Nanobody variants against a bacterial carrier domain-containing protein

A helical lysine, flanked by acidic residues and touched by both CDR1 and CDR3 of the starting nanobody, marks this site on a bacterial carrier domain-containing protein. All structures and binding outcomes here are computed predictions, and none comes from an experiment.

Target sequence: MTKPEVIEVIKKNIVDNLDDIELDEIDASKSMKDYGANSLDIIEVVSCSMRDLDIKIPRSELADIGDIDGLADKFLEHVEE

Starting nanobody: ELQLVESGGGLVQAGGSLTVSCAASGRKIFVYATGWSRQAPGKERELVAVITVLGKTEYADTVKGRFTISRDNAKNTLYLQMNSLKPEDTAMYYCAASRSINRPPTYWGQGTQVTVSG

Predicted starting complex, target first:
């Protein structure tokens, strides 16, 4: 999978878990909090995305990721080819 | 919203082959767990094949070795290649997509009829 494809998976899960947001409104340079996500929303989006990508990432590796681009980079590091 | 339109159904003789297609629009199909289900008259709809976001495939026991699911991300299209068709394969074939592999499908096409004679 490429980084743009990983970003599309994250965006789909954002749209499916947050109200009042459309896929084309999401800018990967922004955080999920910028789109109104609370802590539970973020946990759910990350969990769904890891399930879709068949990856498991320790919480310590996710703690400092602020934007969607950074999350996609972390996911891509763990996706098996 | 994701929209799904099936095509390619028809009449085929037993032992023959047929490919049905599912054209997706509105969203990219590859971000969903997608698949094919079928329903024969008077029967429950049954899952036939699924393909995950990563491209992993699973099949119902009744079609293993005969059917192949595939996805063309550039064309945003899902396929089901059906070989060695039997009269028991006669059904309306539906394309479906789930928000997650662990959830029931939320997006469905209208279906395409496959009829196997002989």
């Amino acid at each position: 999978m490429t980084k743009p494809e990983v970003i599309e998976v994250i965006k789909k899960n954002i749209v499916d878990n947050l109200d009042d947001i459309e896929l084309d409104e999401i800018d990967a340079s922004k955080s999920m909090k910028d789109y109104g996500a609370n802590s539970l929303d973020i946990i759910e989006v990350v969990s769904c995305s890891m399930r879709d990508l068949d990856i498991k990432i320790p919480r310590s590796e996710l703690a400092d990721i602020g934007d969607i681009d950074g999350l996609a980079d972390k996911f891509l590091e763990h996706v098996e080819e | 919203e994701l929209q799904l339109v099936e095509s390619g159904g028809g009449l085929v003789q037993a032992g023959g082959s047929l490919t049905v297609s599912c054209a997706a629009s509105g969203r990219k199909i590859f971000v969903y767990a997608t698949g094919w289900s079928r329903q024969a008259p008077g029967k429950e709809r049954e899952l036939v094949a699924v393909i995950t976001v990563l491209g992993k495939t699973e099949y119902a026991d009744t079609v293993k070795g005969r059917f192949t699911i595939s996805r063309d991300n550039a064309k945003n299209t899902l396929y089901l290649q059906m070989n060695s068709l039997k009269p028991e394969d006669t059904a309306m074939y539906y394309c479906a997509a789930s928000r997650s592999i662990n959830r029931p499908p939320t997006y469905w096409g209208q279906g395409t009829q496959v009829t196997v004679s002989g």

Residues are numbered sequentially along each chain, not by an antibody scheme. Every swap is in the nanobody, and each trial is built on and compared with the current lead, initially the starting design.

Q: Leu54 in CDR2 rests against target Met1, Leu53 and Asp54. What does L54R do?

A: It is predicted to boost binding and is carried forward. Arg54 still touches target Met1 and Leu53, and adds a hydrogen bond to the Leu53 backbone. Arginine probably suits this spot because its long stem packs while its tip donates hydrogen bonds.

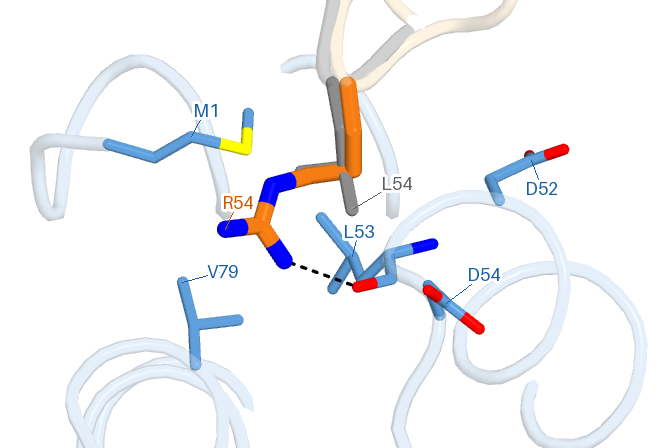
L54R, with the old side chain gray, the new one orange, and target Met1, Leu53 and Asp54 blue. In every panel, a dashed line is a polar contact in that particular model; the text goes by what most predictions agree on, which may be fewer bonds.

Q: Phe30 in CDR1 lies against target Glu5 and Glu8, and Ile101 in CDR3 against target Arg51. How do F30A and I101T fare together?

A: Predicted affinity decreases sharply, and neither swap is kept. The nanobody can no longer be placed reliably on the target. Both swaps remove nonpolar surface, a plausible cause, but their effects cannot be separated.

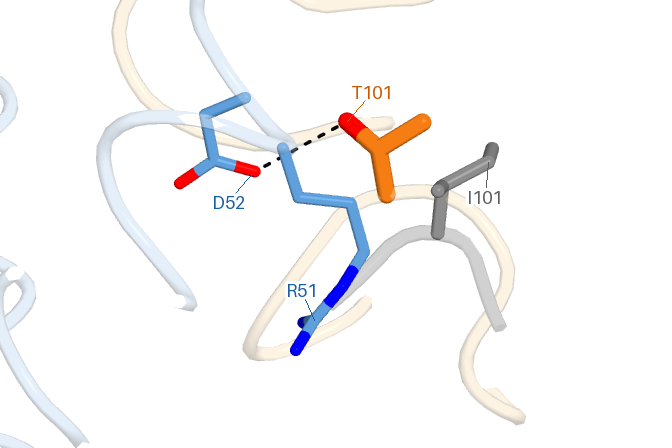
I101T beside target Arg51 and Asp52.

Q: Tyr32 in CDR1 leans on target Lys12. What happens with Y32D?

A: The predicted effect is strongly negative, so tyrosine stays. No dependable model of the complex emerges. Although aspartate complements lysine's charge, it presumably cannot replace a ring lying along the lysine's carbon chain.

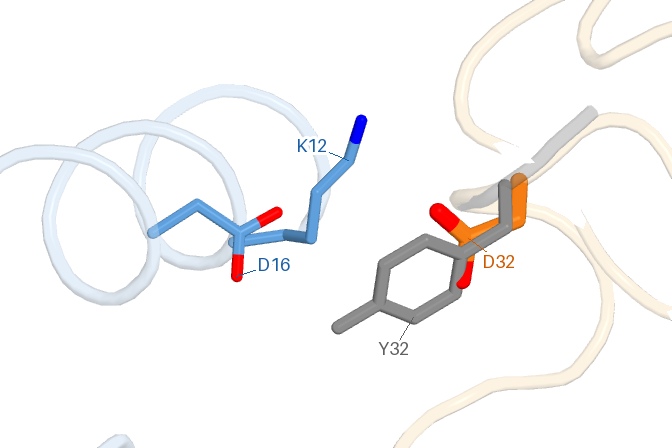
Y32D near target Lys12 and Asp16.

Q: Asn102 in CDR3 touches target Arg51. Does N102G make a difference?

A: Predicted affinity is essentially unchanged, and the current lead stands. Glycine makes no lasting contact with the target, which suggests that the asparagine's contact contributes little.

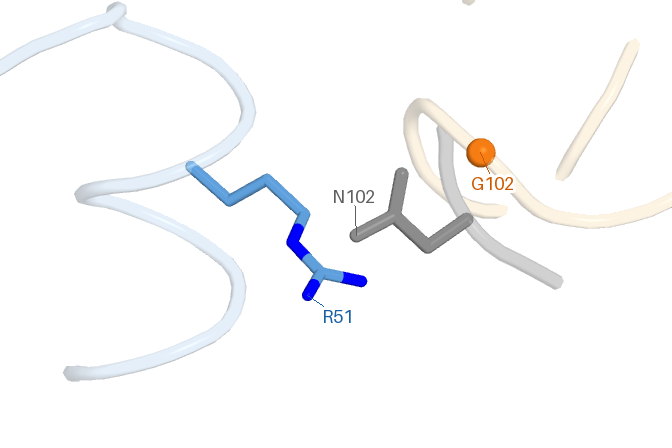
N102G next to target Arg51.

Q: What about Y32W, which enlarges the ring resting on target Lys12?

A: It is predicted to diminish binding greatly and is set aside. Trp32 still meets the lysine, and binder Arg99 gains a salt bridge to target Asp16. However, Arg99 loses its backbone hydrogen bond with target Lys12, while binder Ile101 and Asn102 leave target Arg51. The bigger ring may displace CDR3.

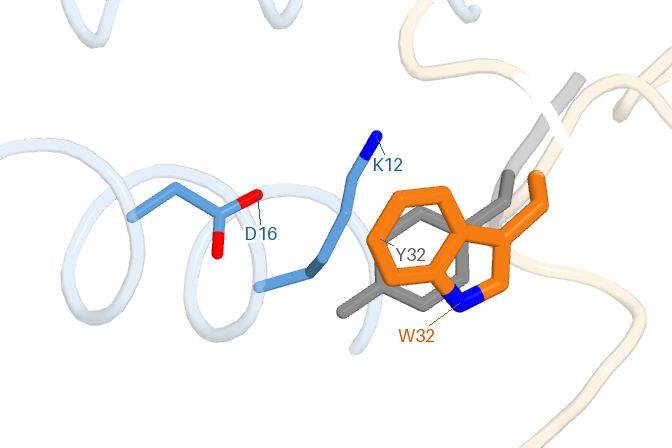
Y32W with target Lys12 and Asp16.

Q: In CDR2, Val53 contacts target Asp52, and Lys56 forms a salt bridge with target Asp54. What follows from V53I plus K56N?

A: Predicted affinity decreases, and the pair is dropped. Ile53 keeps valine's contact, but Asn56 has no steady partner, and binder Ile101 and Asn102 come away from target Arg51. The lost salt bridge is a reasonable suspect, though neither swap is tested alone.

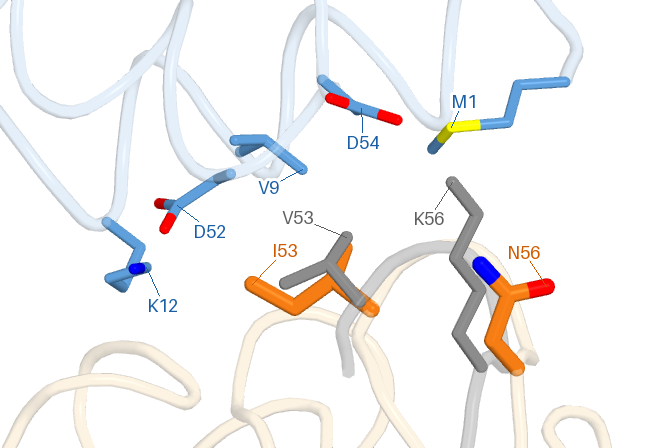
V53I and K56N, with target residues including Asp52 and Asp54.

Q: Ala33 in CDR1 has no regular target contact, while Ile101 sits against target Arg51. What do A33P and I101A do together?

A: They are predicted to boost binding greatly, and both enter the current lead. Ala101 keeps the Arg51 contact and adds a backbone hydrogen bond with target Asp52, which Pro33 grazes. Binder Ser100 also gains a hydrogen bond to that aspartate, while Arg54 leaves target Met1. A smaller side chain may let CDR3 settle closer, and proline may stiffen CDR1, but the credit cannot be divided.

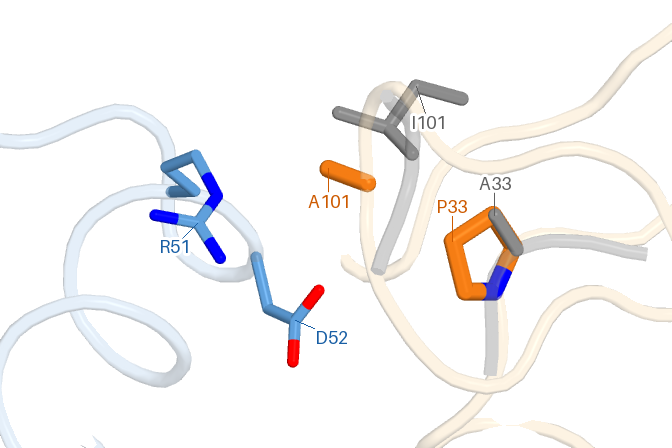
I101A and A33P near target Arg51 and Asp52.

Q: Lys28 in CDR1 forms a salt bridge with target Glu8. Arg99 in CDR3 forms another with target Asp16, plus a backbone hydrogen bond with target Lys12. How does K28Y with R99Y compare?

A: Predicted affinity decreases steeply, so both basic residues stay. The tyrosines touch the same acids and the backbone bond survives, but the salt bridges vanish. Binder Ser100 also loses its bond to target Asp52, and Arg54 shifts from target Val79 to Met1. Neutral rings seem poor substitutes for positive charges along this acidic stretch.

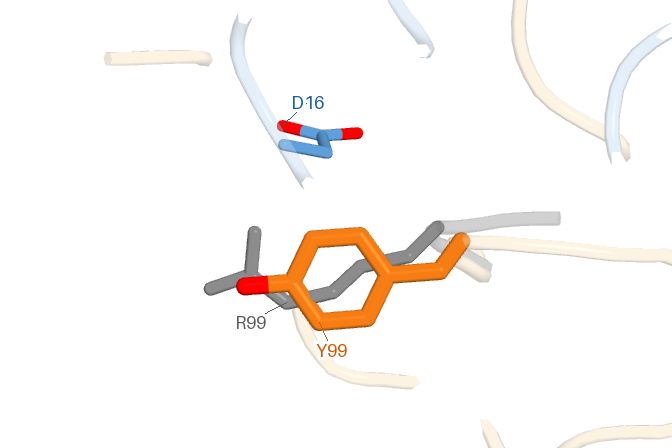
R99Y beside target Asp16.

Q: Arg27 in CDR1 only brushes target Val15, Asp16 and Leu23. What is the effect of R27V?

A: The predicted effect is negative, and arginine remains. Val27 just reaches target Leu23, while binder Lys28 loses its salt bridge to target Glu8 and Arg54 leaves target Val79. Arginine's charge may attract the nearby acids even without close contact.

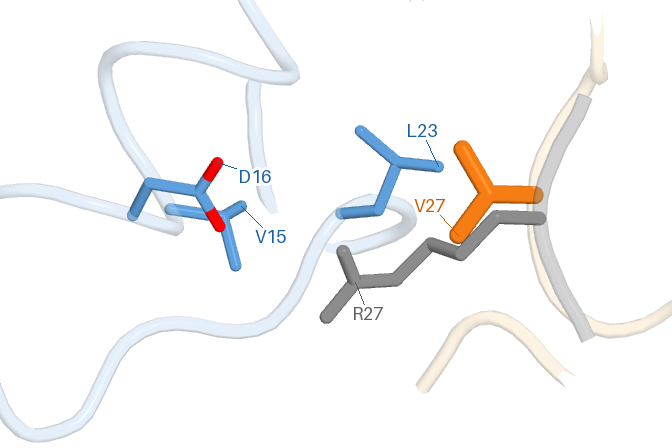
R27V with target Val15, Asp16 and Leu23.

Q: Pro33 grazes target Asp52, and Arg54 now touches target Leu53 and Val79, hydrogen bonding to the latter's backbone. What comes of P33L with R54Q?

A: The pair is predicted to diminish binding substantially and is not kept. Gln54 touches target Met1 and Leu53 and bonds to the Leu53 backbone, and binder Val53 also reaches Met1. Leu33 has no stable contact, and Ser100 loses its bond to target Asp52. The loss of proline's rigidity, arginine's charge or both could be responsible.

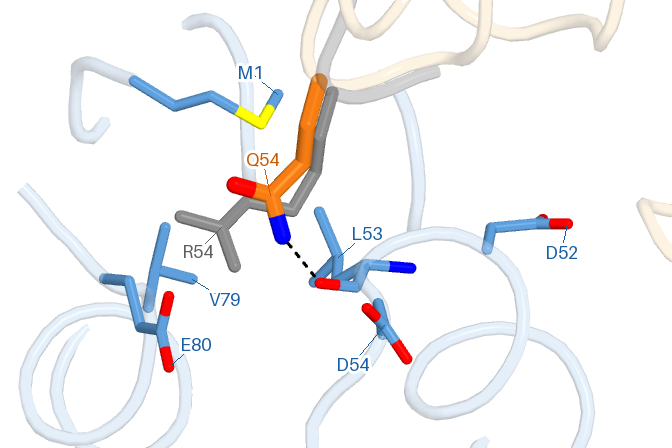
R54Q among target Met1, Leu53, Asp54 and Val79.

Q: Ser100 in CDR3 hydrogen bonds to target Asp52, which Pro33 lightly touches. How do P33V and S100R fare?

A: Predicted affinity decreases, leaving the current lead in place. Val33 loses touch with the target. Arg100 finds a hydrogen bond to target Asn17, a salt bridge to Glu44 and packing against Cys48, while binder Arg99 settles against target Asp16. These gains apparently do not repay what serine, proline or both provide.

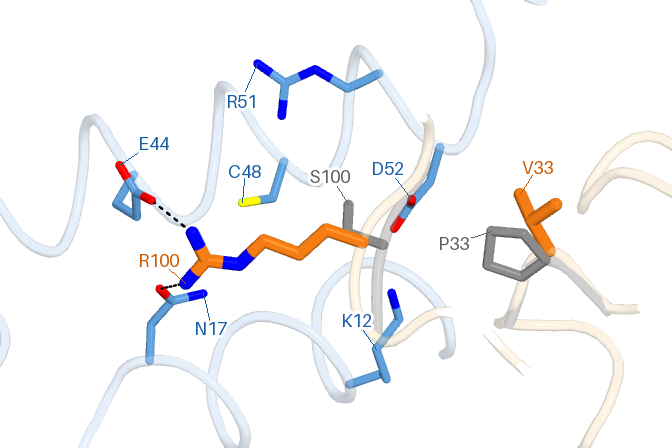
S100R and P33V with target Asn17, Glu44, Cys48 and Asp52.

Q: What if R27Q puts a neutral, polar side chain where arginine skims target Val15, Asp16 and Leu23?

A: The predicted effect is large and negative, so the swap is dropped. Gln27 makes glancing contact with target Glu8, Lys12 and Leu23. These contacts do not explain so large a change, although both replacements at this position remove a positive charge.

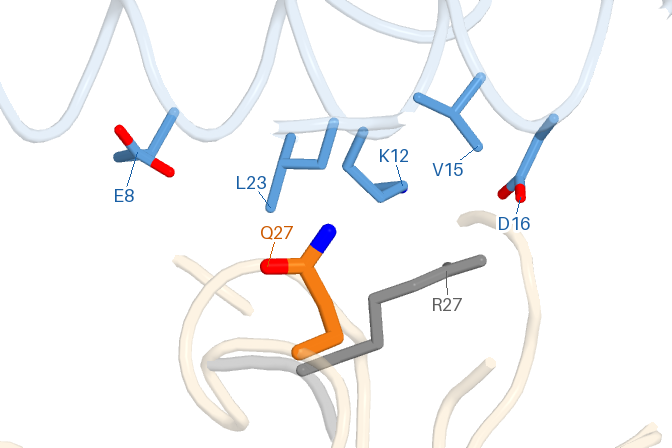
R27Q near target Glu8, Lys12, Asp16 and Leu23.

Q: Y32V exchanges the ring on target Lys12 for a short, branched side chain. What is the result?

A: Predicted affinity decreases markedly, and Tyr32 is retained. Valine still touches the lysine, and binder Val53 picks up target Met1, but Lys28 parts from target Glu8 entirely. Tyrosine may help position the rest of CDR1.

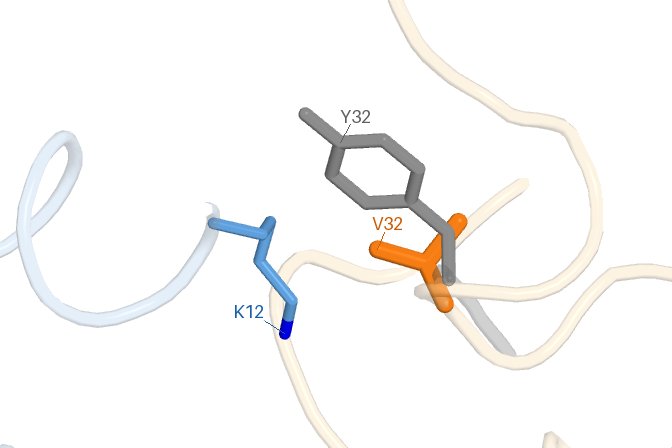
Y32V beside target Lys12.

Q: Ala101 sits against target Arg51 and makes a backbone hydrogen bond with target Asp52. What does A101V do?

A: It is predicted to diminish binding, so alanine stays. Valine keeps the packing but loses the hydrogen bond, perhaps because its branch holds the loop away. Elsewhere, binder Arg54 trades target Val79 for Met1, and Arg99 gains packing against target Asp16.

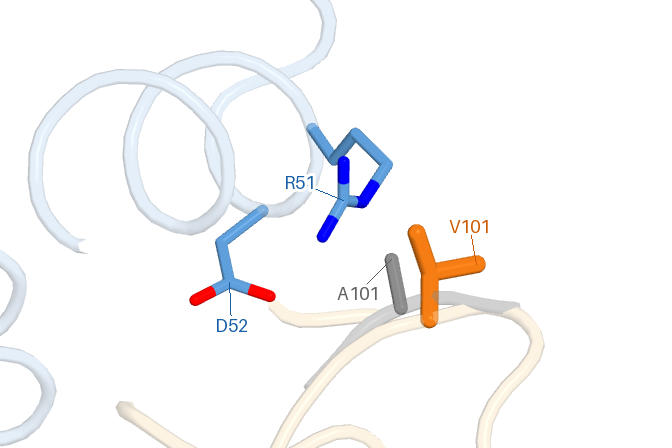
A101V with target Arg51 and Asp52.

Q: Phe30 covers target Glu5 and Glu8, and Ser100 bonds to target Asp52. What happens with F30S and S100D?

A: The predicted effect is heavily negative, and both are discarded. The model offers no trustworthy bound arrangement. Removing the ring probably costs packing, and Asp100 may repel target Asp52, but either could dominate.

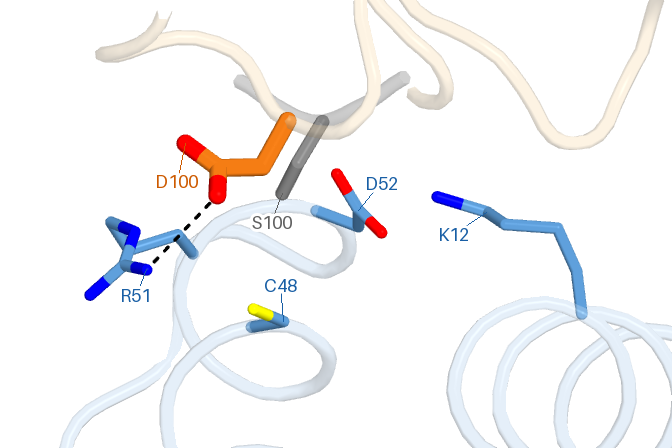
S100D near target Lys12, Cys48, Arg51 and Asp52.

Q: Arg54 engages target Leu53 and Val79, while Ala101 engages target Arg51 and Asp52. How about R54F with A101R?

A: Predicted affinity decreases greatly, and the current lead holds. The modelled complex is too uncertain to show contacts. In principle, phenylalanine cannot supply arginine's hydrogen bond, and Arg101 could crowd and repel target Arg51.

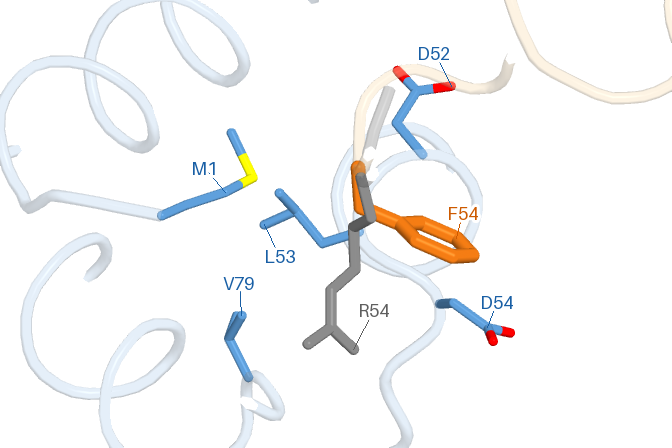
R54F among target Met1, Leu53, Asp54 and Val79.

Q: Tyr32 rests on target Lys12. Arg103 in CDR3 forms a salt bridge with target Glu44 but lies near the like-charged target Arg51. What do Y32L and R103L bring?

A: They are predicted to diminish binding severely and are not adopted. Leu32 still meets the lysine, whereas Leu103 has no consistent partner. Binder Lys28 loses its salt bridge to target Glu8, and Ser100 its bond to target Asp52. Given the other Tyr32 swaps, losing tyrosine could account for this, leaving the role of R103L unclear.

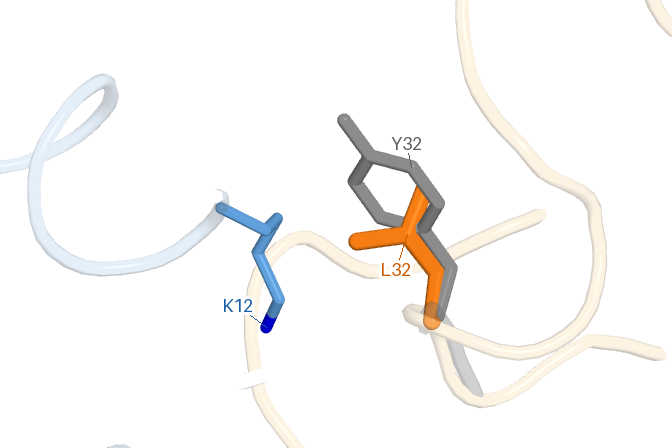
Y32L next to target Lys12.

Q: Val53 touches target Asp52, and Pro105 in CDR3 has no settled target contact. What results from V53I with P105I?

A: Predicted affinity increases, and both swaps join the current lead. Ile53 touches the same aspartate and Ile105 stays off the interface, so the contacts do not explain the gain. Since V53I is accommodated here, K56N looks the likelier cause of the earlier decrease, though the surrounding sequence differs.

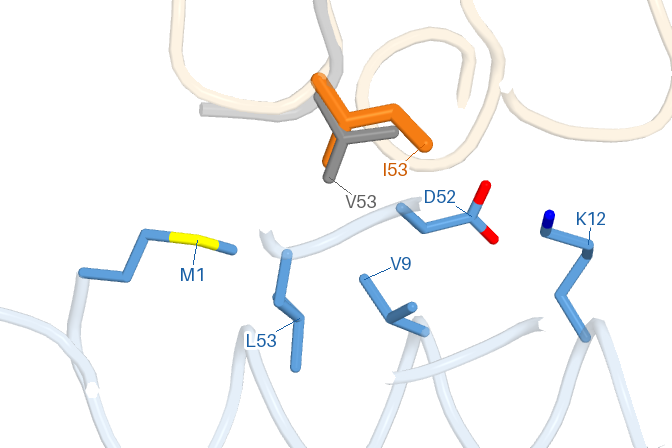
V53I with target Met1, Val9, Lys12, Asp52 and Leu53.

Q: A101L lengthens the side chain at the position that meets target Arg51 and Asp52. How does it fare?

A: The predicted effect is strongly negative, and Ala101 remains. Leucine preserves both the packing and the backbone hydrogen bond, while binder Lys28 loses its salt bridge to target Glu8. The local contacts offer no explanation, though extra bulk might shift the whole nanobody.

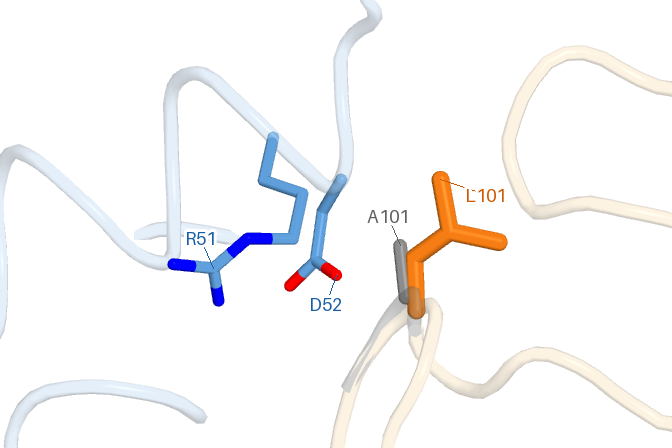
A101L beside target Arg51 and Asp52.

The best design of the series carries A33P, V53I, L54R, I101A and P105I. Its predicted binding is far better than that of the start, and its interface is modelled with confidence.

Final nanobody: ELQLVESGGGLVQAGGSLTVSCAASGRKIFVYPTGWSRQAPGKERELVAVITIRGKTEYADTVKGRFTISRDNAKNTLYLQMNSLKPEDTAMYYCAASRSANRPITYWGQGTQVTVSG

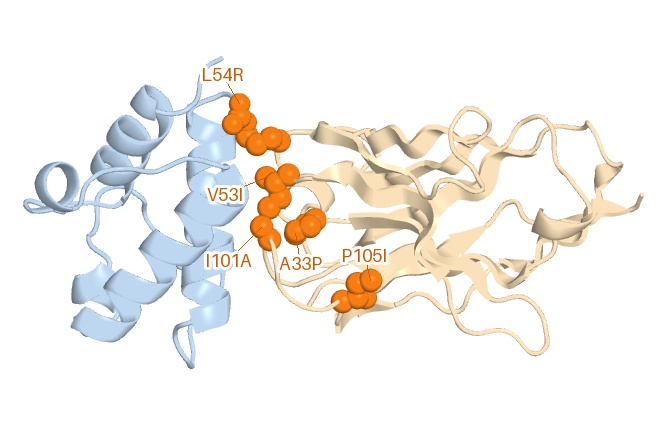
The whole final complex, with the target pale blue, the binder pale orange and side chains that differ from the start as orange spheres.

What does this target want from a binder? Along the helix bearing target Lys12, the predictions favor rings bordered by positive charges. Binder Phe30 covers target Glu5 and Glu8, while Tyr32 rests on Lys12. The binder's Val31 and Arg99 make backbone hydrogen bonds with that lysine, Lys28 pairs with target Glu8, and Arg27 is preferred despite its modest contact.

Around target Arg51 and Asp52, they favor small CDR3 residues: a hydrogen-bonding Ser100 and a compact Ala101, accompanied by Pro33 in CDR1. In CDR2, they favor a branched, nonpolar residue at 53, an arginine at 54 that reaches the target backbone, and probably Lys56 opposite target Asp54. The evidence for binder Lys28, Phe30, Pro33, Ile53, Lys56, Arg99, Ser100 and Ile105 comes from paired swaps, so their individual worth is less certain.

The predictions argue most clearly against replacing binder Tyr32, even with a larger ring, neutralizing Arg27, or enlarging Ala101.